# Mutating a minibinder against a lipocalin-like protein

The target is a lipocalin-like domain-containing protein from Bacteroidota.

Target sequence: MTKNRIISFVILITGLFSCANNQAPKKQLIGKWTMTKVYDGEKDITNKMNPKNNRWIKFNRNGSFESDGDPHGYNDGNWELDPEKLILFLDSKLEGDDSEWKIAFDGNTTIWTGIGTPRQERFKLIHKKIE

Starting binder sequence: LSPEAIEELADYIYGLFPLSEEEYLRALAIILADAGDAEEAFRRVARFLRALLRRRRRERGEEVSEEEERREDERFERRLRAVRQWFREAEEEQ

Folding the sequences together gives this model.
Amino acid sequence: MTKNRIISFVILITGLFSCANNQAPKKQLIGKWTMTKVYDGEKDITNKMNPKNNRWIKFNRNGSFESDGDPHGYNDGNWELDPEKLILFLDSKLEGDDSEWKIAFDGNTTIWTGIGTPRQERFKLIHKKIE
Amino acid sequence: LSPEAIEELADYIYGLFPLSEEEYLRALAIILADAGDAEEAFRRVARFLRALLRRRRRERGEEVSEEEERREDERFERRLRAVRQWFREAEEEQ
């Protein structure tokens, strides 16, 4: 009976490990992302908010981020992701540039929805992973 | 400038600068007050945004390196140039 319990226990542990992957969203976000689209509600405003197609953001394993591109310019600071709610917090070194985003993953694409006022919640960003 | 164009300009500013809801509404009101003169509307909203930056620096305290402040200024002026260009384009569409 002891060997049968060990075998069943191993099977259950394997199943539990497969189901309990709370670190996957943070790990998936680590890397470099290019901004491909910007929306205000249904309106595509990418030509205004990323006119040179050169906006990017990088998330480092140590909890730091950096970003650059026109017209917003260089930014850096610290990031956190709530793995259950999928809320990304960007804590910029520049005062007043902090932001919060609801993140949805779709393969190597992320959809970022603004959090806060109704106006902020209209903003949607599309990023694609390049590293 | 049409009311739609004015709202679009204010929304563009909101996307580039960290504004409270009150500060956004103030920017909108400034643009609306000068709807007939896009260049003046830009100059006045730019003055407002510069005043906000100076106020936030005072409230932040005195420990700001010259390099960090220079980078902040460069970023701020780059964003203002983008805003000015959009004011010109909106006026041309009228």

All structures and binding effects described here are model predictions, not experimental findings.

## R56I, R60L, R75M and R78I

With R56I, R60L, R75M and R78I, the design is likely a far poorer binder than the starting sequence, which remains the incumbent. In the binder's helix 3, Arg56 grazes target Glu95 and Arg60 rests against it. In helix 4, Arg75 forms a salt bridge with target Asp97, and Arg78 pairs with Asp68 and Asp70. The mutant cannot be placed reliably on the target, plausibly because hydrophobic side chains offer these acidic loops no compensating charge.

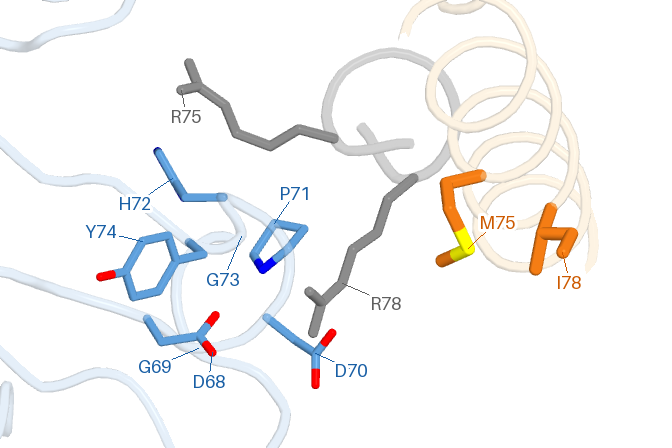
R78I and R75M, overlaid on the incumbent's pose near target Asp68, Asp70 and Gly73, with old side chains gray, new ones orange and target residues blue. Throughout, dashed lines are the polar contacts of just the one model drawn; the text goes by what most predictions agree on, which may be fewer bonds.

## E8Q, D11P, Y24Q and R60H

The set E8Q, D11P, Y24Q and R60H is predicted to underperform the incumbent by a wide margin. In helix 1, binder Glu8 pairs with target Lys43 and Lys48, and binder Asp11 with Arg119 and Arg122. Tyr24, in the binder's helix 2, hydrogen-bonds to target Arg119. No dependable pose emerges. The mutations remove those charge pairs and shorten the side chains at 24 and 60, while proline may also distort helix 1.

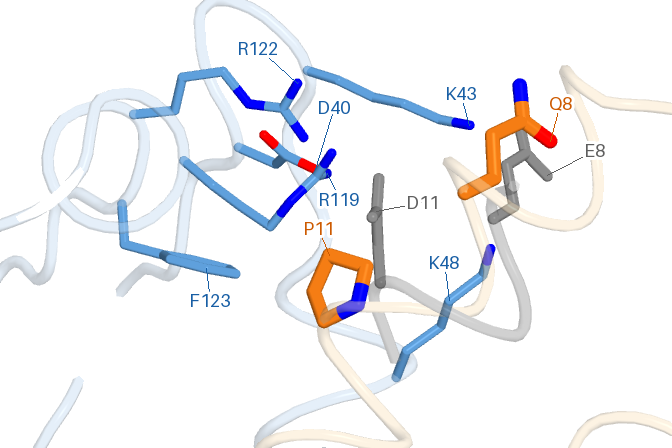
D11P and E8Q, overlaid on the incumbent's pose near target Lys43, Lys48, Arg119 and Arg122.

## D11N, P18E, Y24F and R75W

Relative to the incumbent, D11N, P18E, Y24F and R75W make a much poorer predicted binder. Its placement is uncertain, so only the old contacts offer clues. Binder Pro18, in the loop after helix 1, lies against target Gly96, where a glutamate would approach acidic neighbors. Phe24 lacks the hydroxyl for bonding to target Arg119, Asn11 loses its charge, and Trp75 brings a bulky ring to target Gly73 and Leu94. Any of these could contribute.

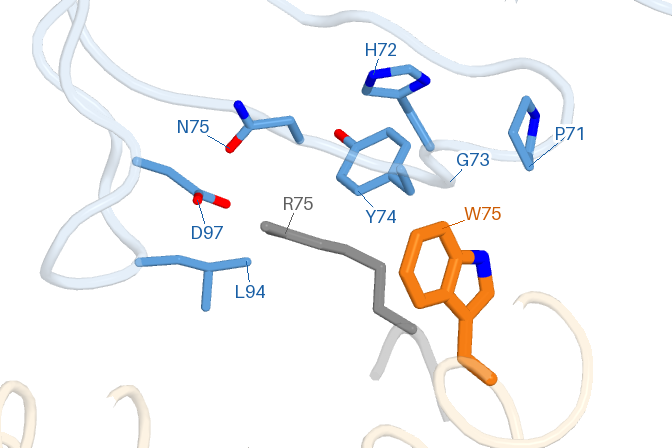
R75W, overlaid on the incumbent's pose near target Gly73, Leu94 and Asp97.

## E7H, Y24Q, R71A and R75H

The variant with E7H, Y24Q, R71A and R75H is modelled to bind far more weakly than the incumbent. Binder Glu7 (helix 1) and Arg71 (helix 4) have no persistent target partners. Suspicion therefore falls on losing the Tyr24 ring beside target Arg119 and the Arg75 charge beside target Asp97, although the model finds no convincing complex in which to check this.

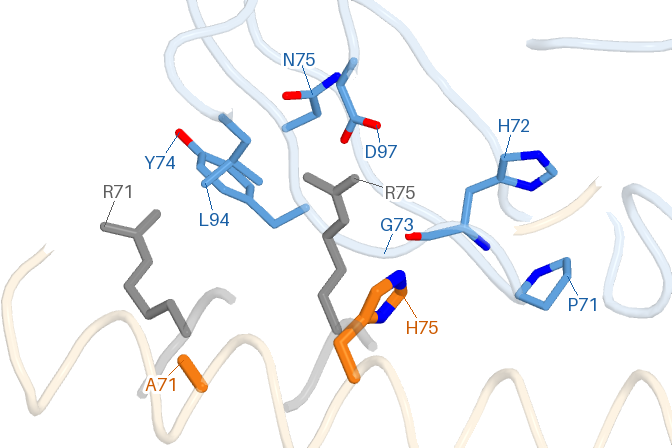
R75H and R71A, overlaid on the incumbent's pose near target Gly73, Leu94 and Asp97.

## E8M and R79M

One would expect the E8M and R79M variant to bind much more weakly than the incumbent. Binder Arg79, in helix 4, lies against target His72, hydrogen-bonds to its backbone and pairs with Asp97. Methionine can imitate its nonpolar stem but not its polar tip, and at position 8 it cannot pair with the target's lysines. The binding geometry is left unresolved.

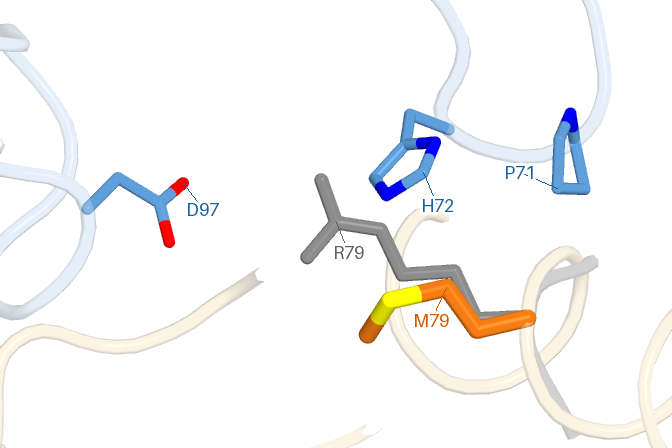
R79M beside target Pro71, His72 and Asp97.

## G15M and R78K

With G15M and R78K, the design is likely a far better binder than the incumbent, and takes its place. Binder Gly15, in helix 1, offers only a backbone hydrogen bond to target His72, whereas Met15 nestles against target Met49 and Phe123. Binder Lys78 keeps the salt bridge to target Asp70, gives up Asp68, and rests on Pro71 instead of Gly73.

The surroundings adjust as well. Binder Tyr12 reaches target Ile45, and binder Trp86 reaches Met49. Target Lys48 exchanges binder Glu8 for Glu89 and loses its backbone hydrogen bond to Tyr12. Covering a hydrophobic patch with methionine is an attractive explanation for the gain, but the two mutations are not tested separately.

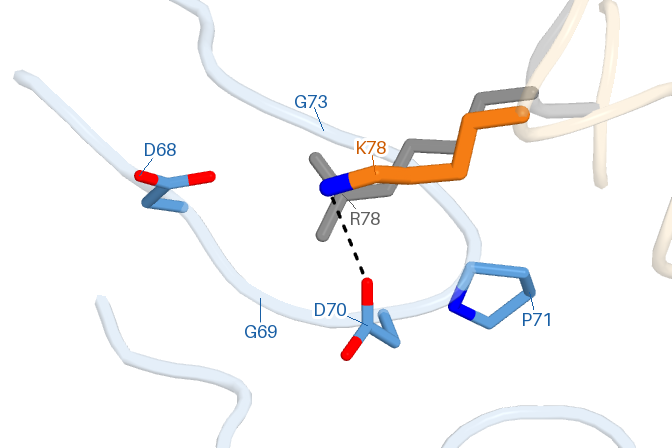
R78K beside target Asp68, Asp70, Pro71 and Gly73.

## D11N, M15G, R26E and W86G

The set D11N, M15G, R26E and W86G is predicted to fall far short of the incumbent. Binder Asn11 trades its salt bridges for a hydrogen bond to target Asp40, and position 26, in helix 2, has no lasting contact in either form. Gly15 recovers its bond to target His72 but vacates Met49 and Phe123, while Gly86, in helix 4, abandons Lys48 and Met49. Uncovering this surface probably costs much, and glycines may also loosen the helices.

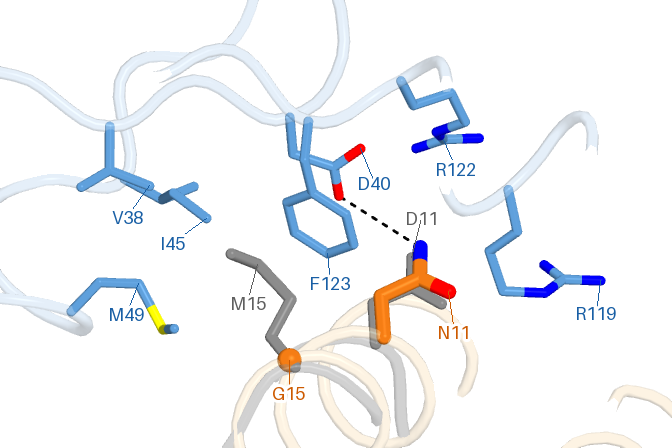
D11N and M15G near target Asp40, Met49, Arg119 and Phe123.

## Y12L, L16E, R79T and A82Q

Relative to the incumbent, Y12L, L16E, R79T and A82Q make a much poorer predicted binder, one with no trustworthy pose. Binder Leu16 (helix 1), Arg79 and Ala82 (helix 4) together cradle target Pro71 and His72. Burying a charge at 16, shortening 79 and enlarging 82 could each upset that fit. Leu12 also removes the aromatic ring lying on target Ile45 and Lys48.

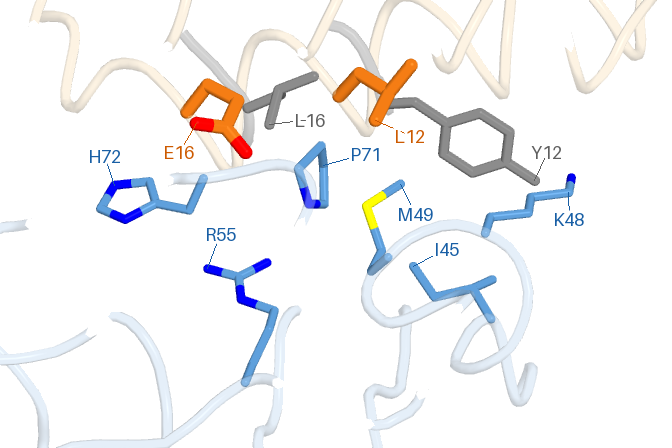
L16E and Y12L near target Ile45, Lys48, Pro71 and His72.

## Y14H, P18L, K78Y and E89D

The variant with Y14H, P18L, K78Y and E89D is modelled to bind far more weakly than the incumbent. Binder Tyr14, in helix 1, spreads across target Arg119, Gln120 and Phe123, and Pro18 now touches target Asp97. Histidine would cover less surface, leucine would relax the loop, and Tyr78 cannot form a salt bridge with target Asp70. Asp89 shortens the helix 4 partner of target Lys48. Without a reliable complex, these effects remain conjecture.

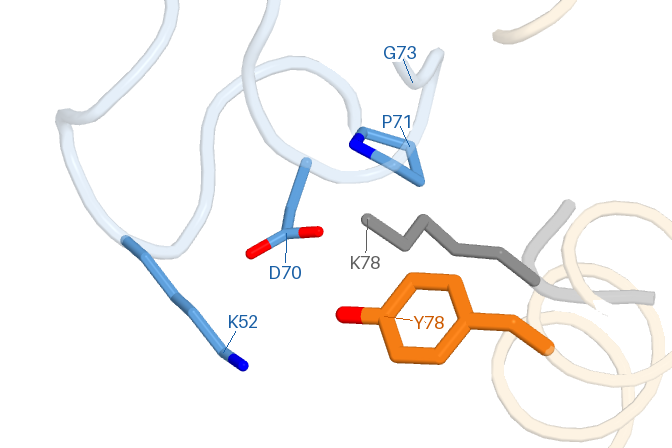
K78Y, overlaid on the incumbent's pose near target Asp70, Pro71 and Gly73.

## M15L, P18L, E21D and R79P

One would expect the M15L, P18L, E21D and R79P variant to bind much more weakly than the incumbent. The model cannot settle on a pose. Proline at binder position 79 removes the side chain that engages target His72 and probably disrupts helix 4. Binder Glu21, in helix 2, contacts target Thr117 and Arg119, which aspartate may struggle to reach. The leucines at 15 and 18 cannot be judged separately.

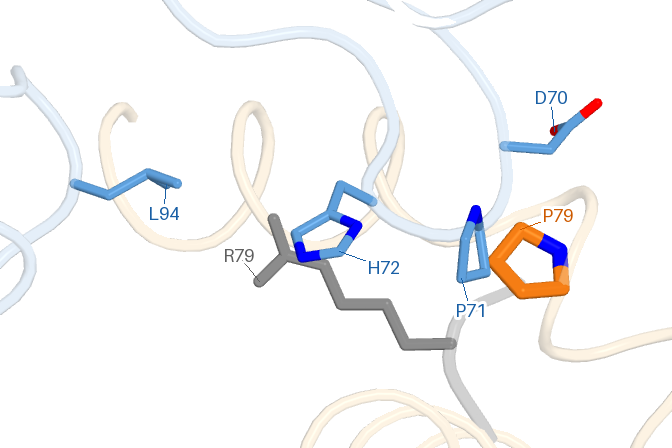
R79P, overlaid on the incumbent's pose near target Pro71 and His72.

## E8F and R79K

With E8F and R79K, the design is likely a far poorer binder than the incumbent. Binder Phe8 leans on target Lys48 but forfeits the salt bridge to Lys43. Binder Lys79 still touches target His72 and pairs with Asp97, yet lacks arginine's hydrogen bond to the His72 backbone. Binder Glu21 also parts from target Arg119. Positive charge alone may be insufficient at 79, though the mutation at 8 could equally be responsible.

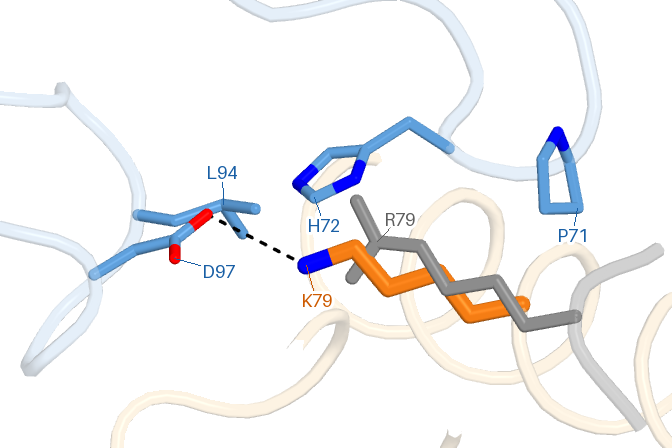
R79K beside target His72, Leu94 and Asp97.

## D11N, S20E, R54E and R75V

The set D11N, S20E, R54E and R75V is predicted to outperform the incumbent, and all four mutations are carried forward. Binder Asp11 pairs with target Arg119 and Arg122 but sits uncomfortably near the like charge of Asp40. Asn11 hydrogen-bonds to Asp40 instead. Binder Val75 only brushes target His72, Tyr74 and Leu94, where arginine lay against Gly73 and Leu94 and bonded to the Tyr74 backbone. Binder positions 20 (loop) and 54 (helix 3) stay out of steady contact.

Elsewhere, binder Met15 reaches target Val38, binder Glu72 bonds to the backbone of target Glu95, and binder Lys78 shifts from target Pro71 to Gly73. Relief of repulsion may help, but D11N also appears in two earlier, much poorer designs and cannot take the credit alone. Arg75 is evidently dispensable in this setting.

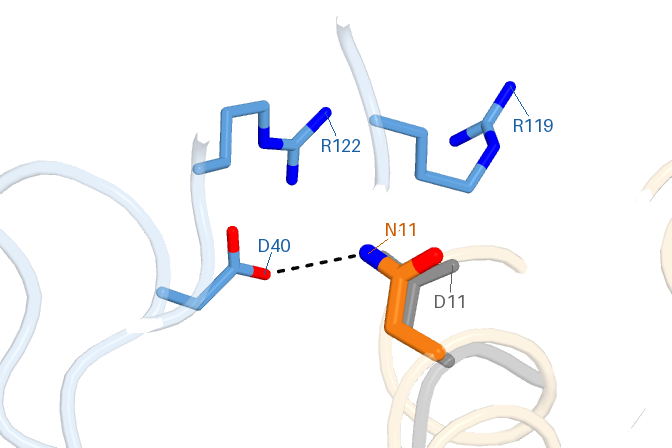
D11N beside target Asp40, Arg119 and Arg122.

## N11V, Y12L, Y24F and R60Y

Relative to the incumbent, N11V, Y12L, Y24F and R60Y make a poorer predicted binder. Binder Val11 touches target Phe123 but cannot hydrogen-bond to Asp40, and Leu12 keeps target Ile45 and Lys48 while adding Met49. Binder Phe24 disengages from target Arg119, and Tyr60 loses arginine's salt bridge to target Glu95. The added nonpolar contact apparently does not repay the lost polar interactions.

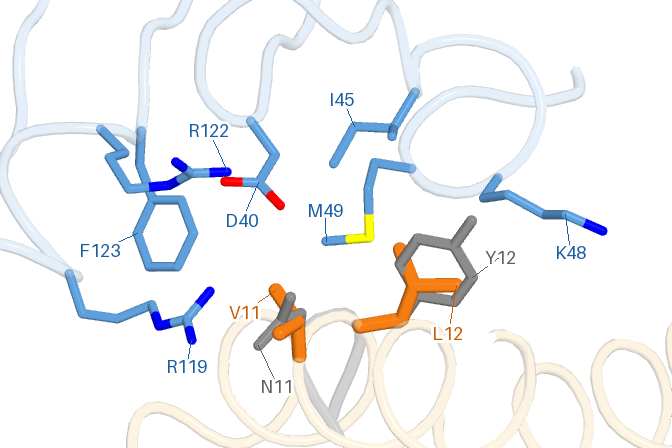
Y12L and N11V near target Asp40, Ile45, Lys48, Met49 and Phe123.

## L16A, E21L, R57L and E89D

The variant with L16A, E21L, R57L and E89D is modelled to bind far more weakly than the incumbent. Binder Ala16 loses target Pro71 and scarcely reaches His72. Binder Leu21 gives up the salt bridge to target Arg119, which also separates from binder Tyr14 and Tyr24 and meets Asn11 and Leu25 instead. Binder Asp89 still pairs with target Lys48, and position 57, in helix 3, remains marginal. The mutations at 16 and 21 are thus the likelier causes.

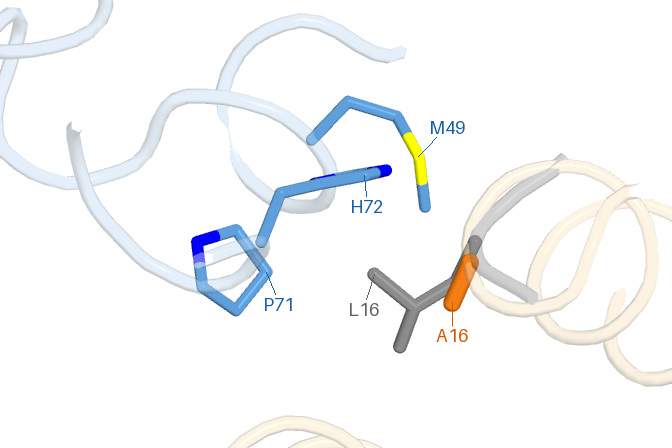
L16A beside target Met49, Pro71 and His72.

## N11D, Y12R, M15L and P18G

One would expect the N11D, Y12R, M15L and P18G variant to bind more weakly than the incumbent. Binder Asp11 regains its salt bridges to target Arg119 and Arg122, along with its unfavorable approach to Asp40. Binder Arg12 loses target Ile45 and brings positive charge near Lys48. Binder Leu15 retains target Met49 and Phe123 but misses Val38, and Gly18 leaves target Asp97, only skimming Gly96. Repulsion and thinner packing plausibly outweigh the restored charge pairs.

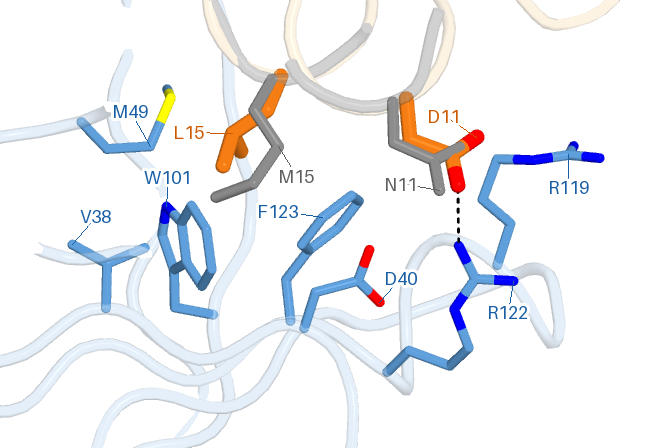
M15L and N11D near target Val38, Asp40, Met49, Arg119 and Phe123.

## Y14K, F17W, E21F and A82V

With Y14K, F17W, E21F and A82V, the design is likely a far poorer binder than the incumbent, and its position on the target is uncertain. Binder Tyr14 lies along target Arg119 and hydrogen-bonds to Gln120. Lysine would put a like charge beside Arg119 just as Phe21 removes its acidic partner. Binder Trp17, in helix 1, adds bulk near target Gly96 and Asp97, and Val82 may crowd target Pro71.

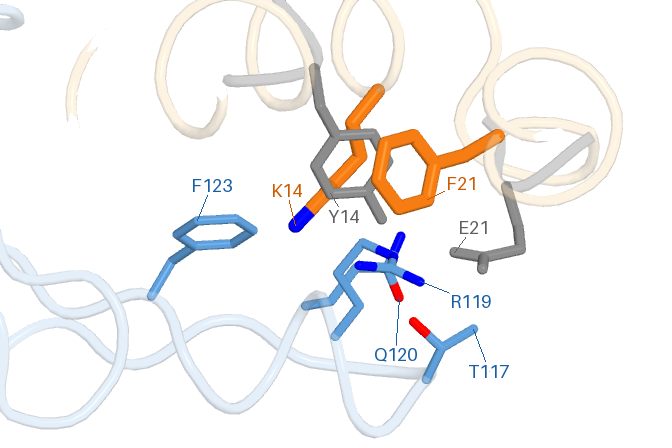
Y14K and E21F, overlaid on the incumbent's pose near target Thr117, Arg119, Gln120 and Phe123.

## What the target wants from a binder

The best design carries D11N, G15M, S20E, R54E, R75V and R78K. It has a confidently modelled interface and is predicted to bind far better than the starting sequence.

Final binder sequence: LSPEAIEELANYIYMLFPLEEEEYLRALAIILADAGDAEEAFRRVARFLRALLERRRRERGEEVSEEEERREDEVFEKRLRAVRQWFREAEEEQ

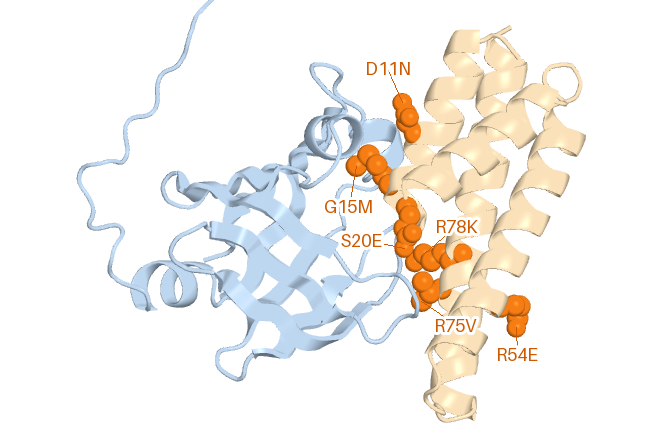
The final complex, with the target pale blue, the binder pale orange and side chains that differ from the start shown as orange spheres.

Because mutations always come in groups, each positional preference is an inference. The predictions favor a hydrophobic center. Binder Met15 covers target Val38, Met49 and Phe123, with binder Tyr12 and Trp86 over the neighboring Ile45, Lys48 and Met49. Binder Leu16 and the small Ala82 accommodate target Pro71.

Around this center, they favor matched polar groups. Binder Tyr14, Glu21 and Tyr24 surround target Arg119, binder Glu8 and Glu89 meet target Lys43 and Lys48, and a neutral amide at binder position 11 suits target Asp40. The target's acidic loops call for basic partners, with binder Arg60 at Glu95, Lys78 at Asp70, and Arg79 at Asp97 and the His72 backbone. A small valine is acceptable at binder position 75.

The predictions discourage stripping away the central side chains, placing proline within helices, bringing like charges together, and trading the polar groups at binder positions 8, 21, 24, 60, 78 and 79 for nonpolar bulk.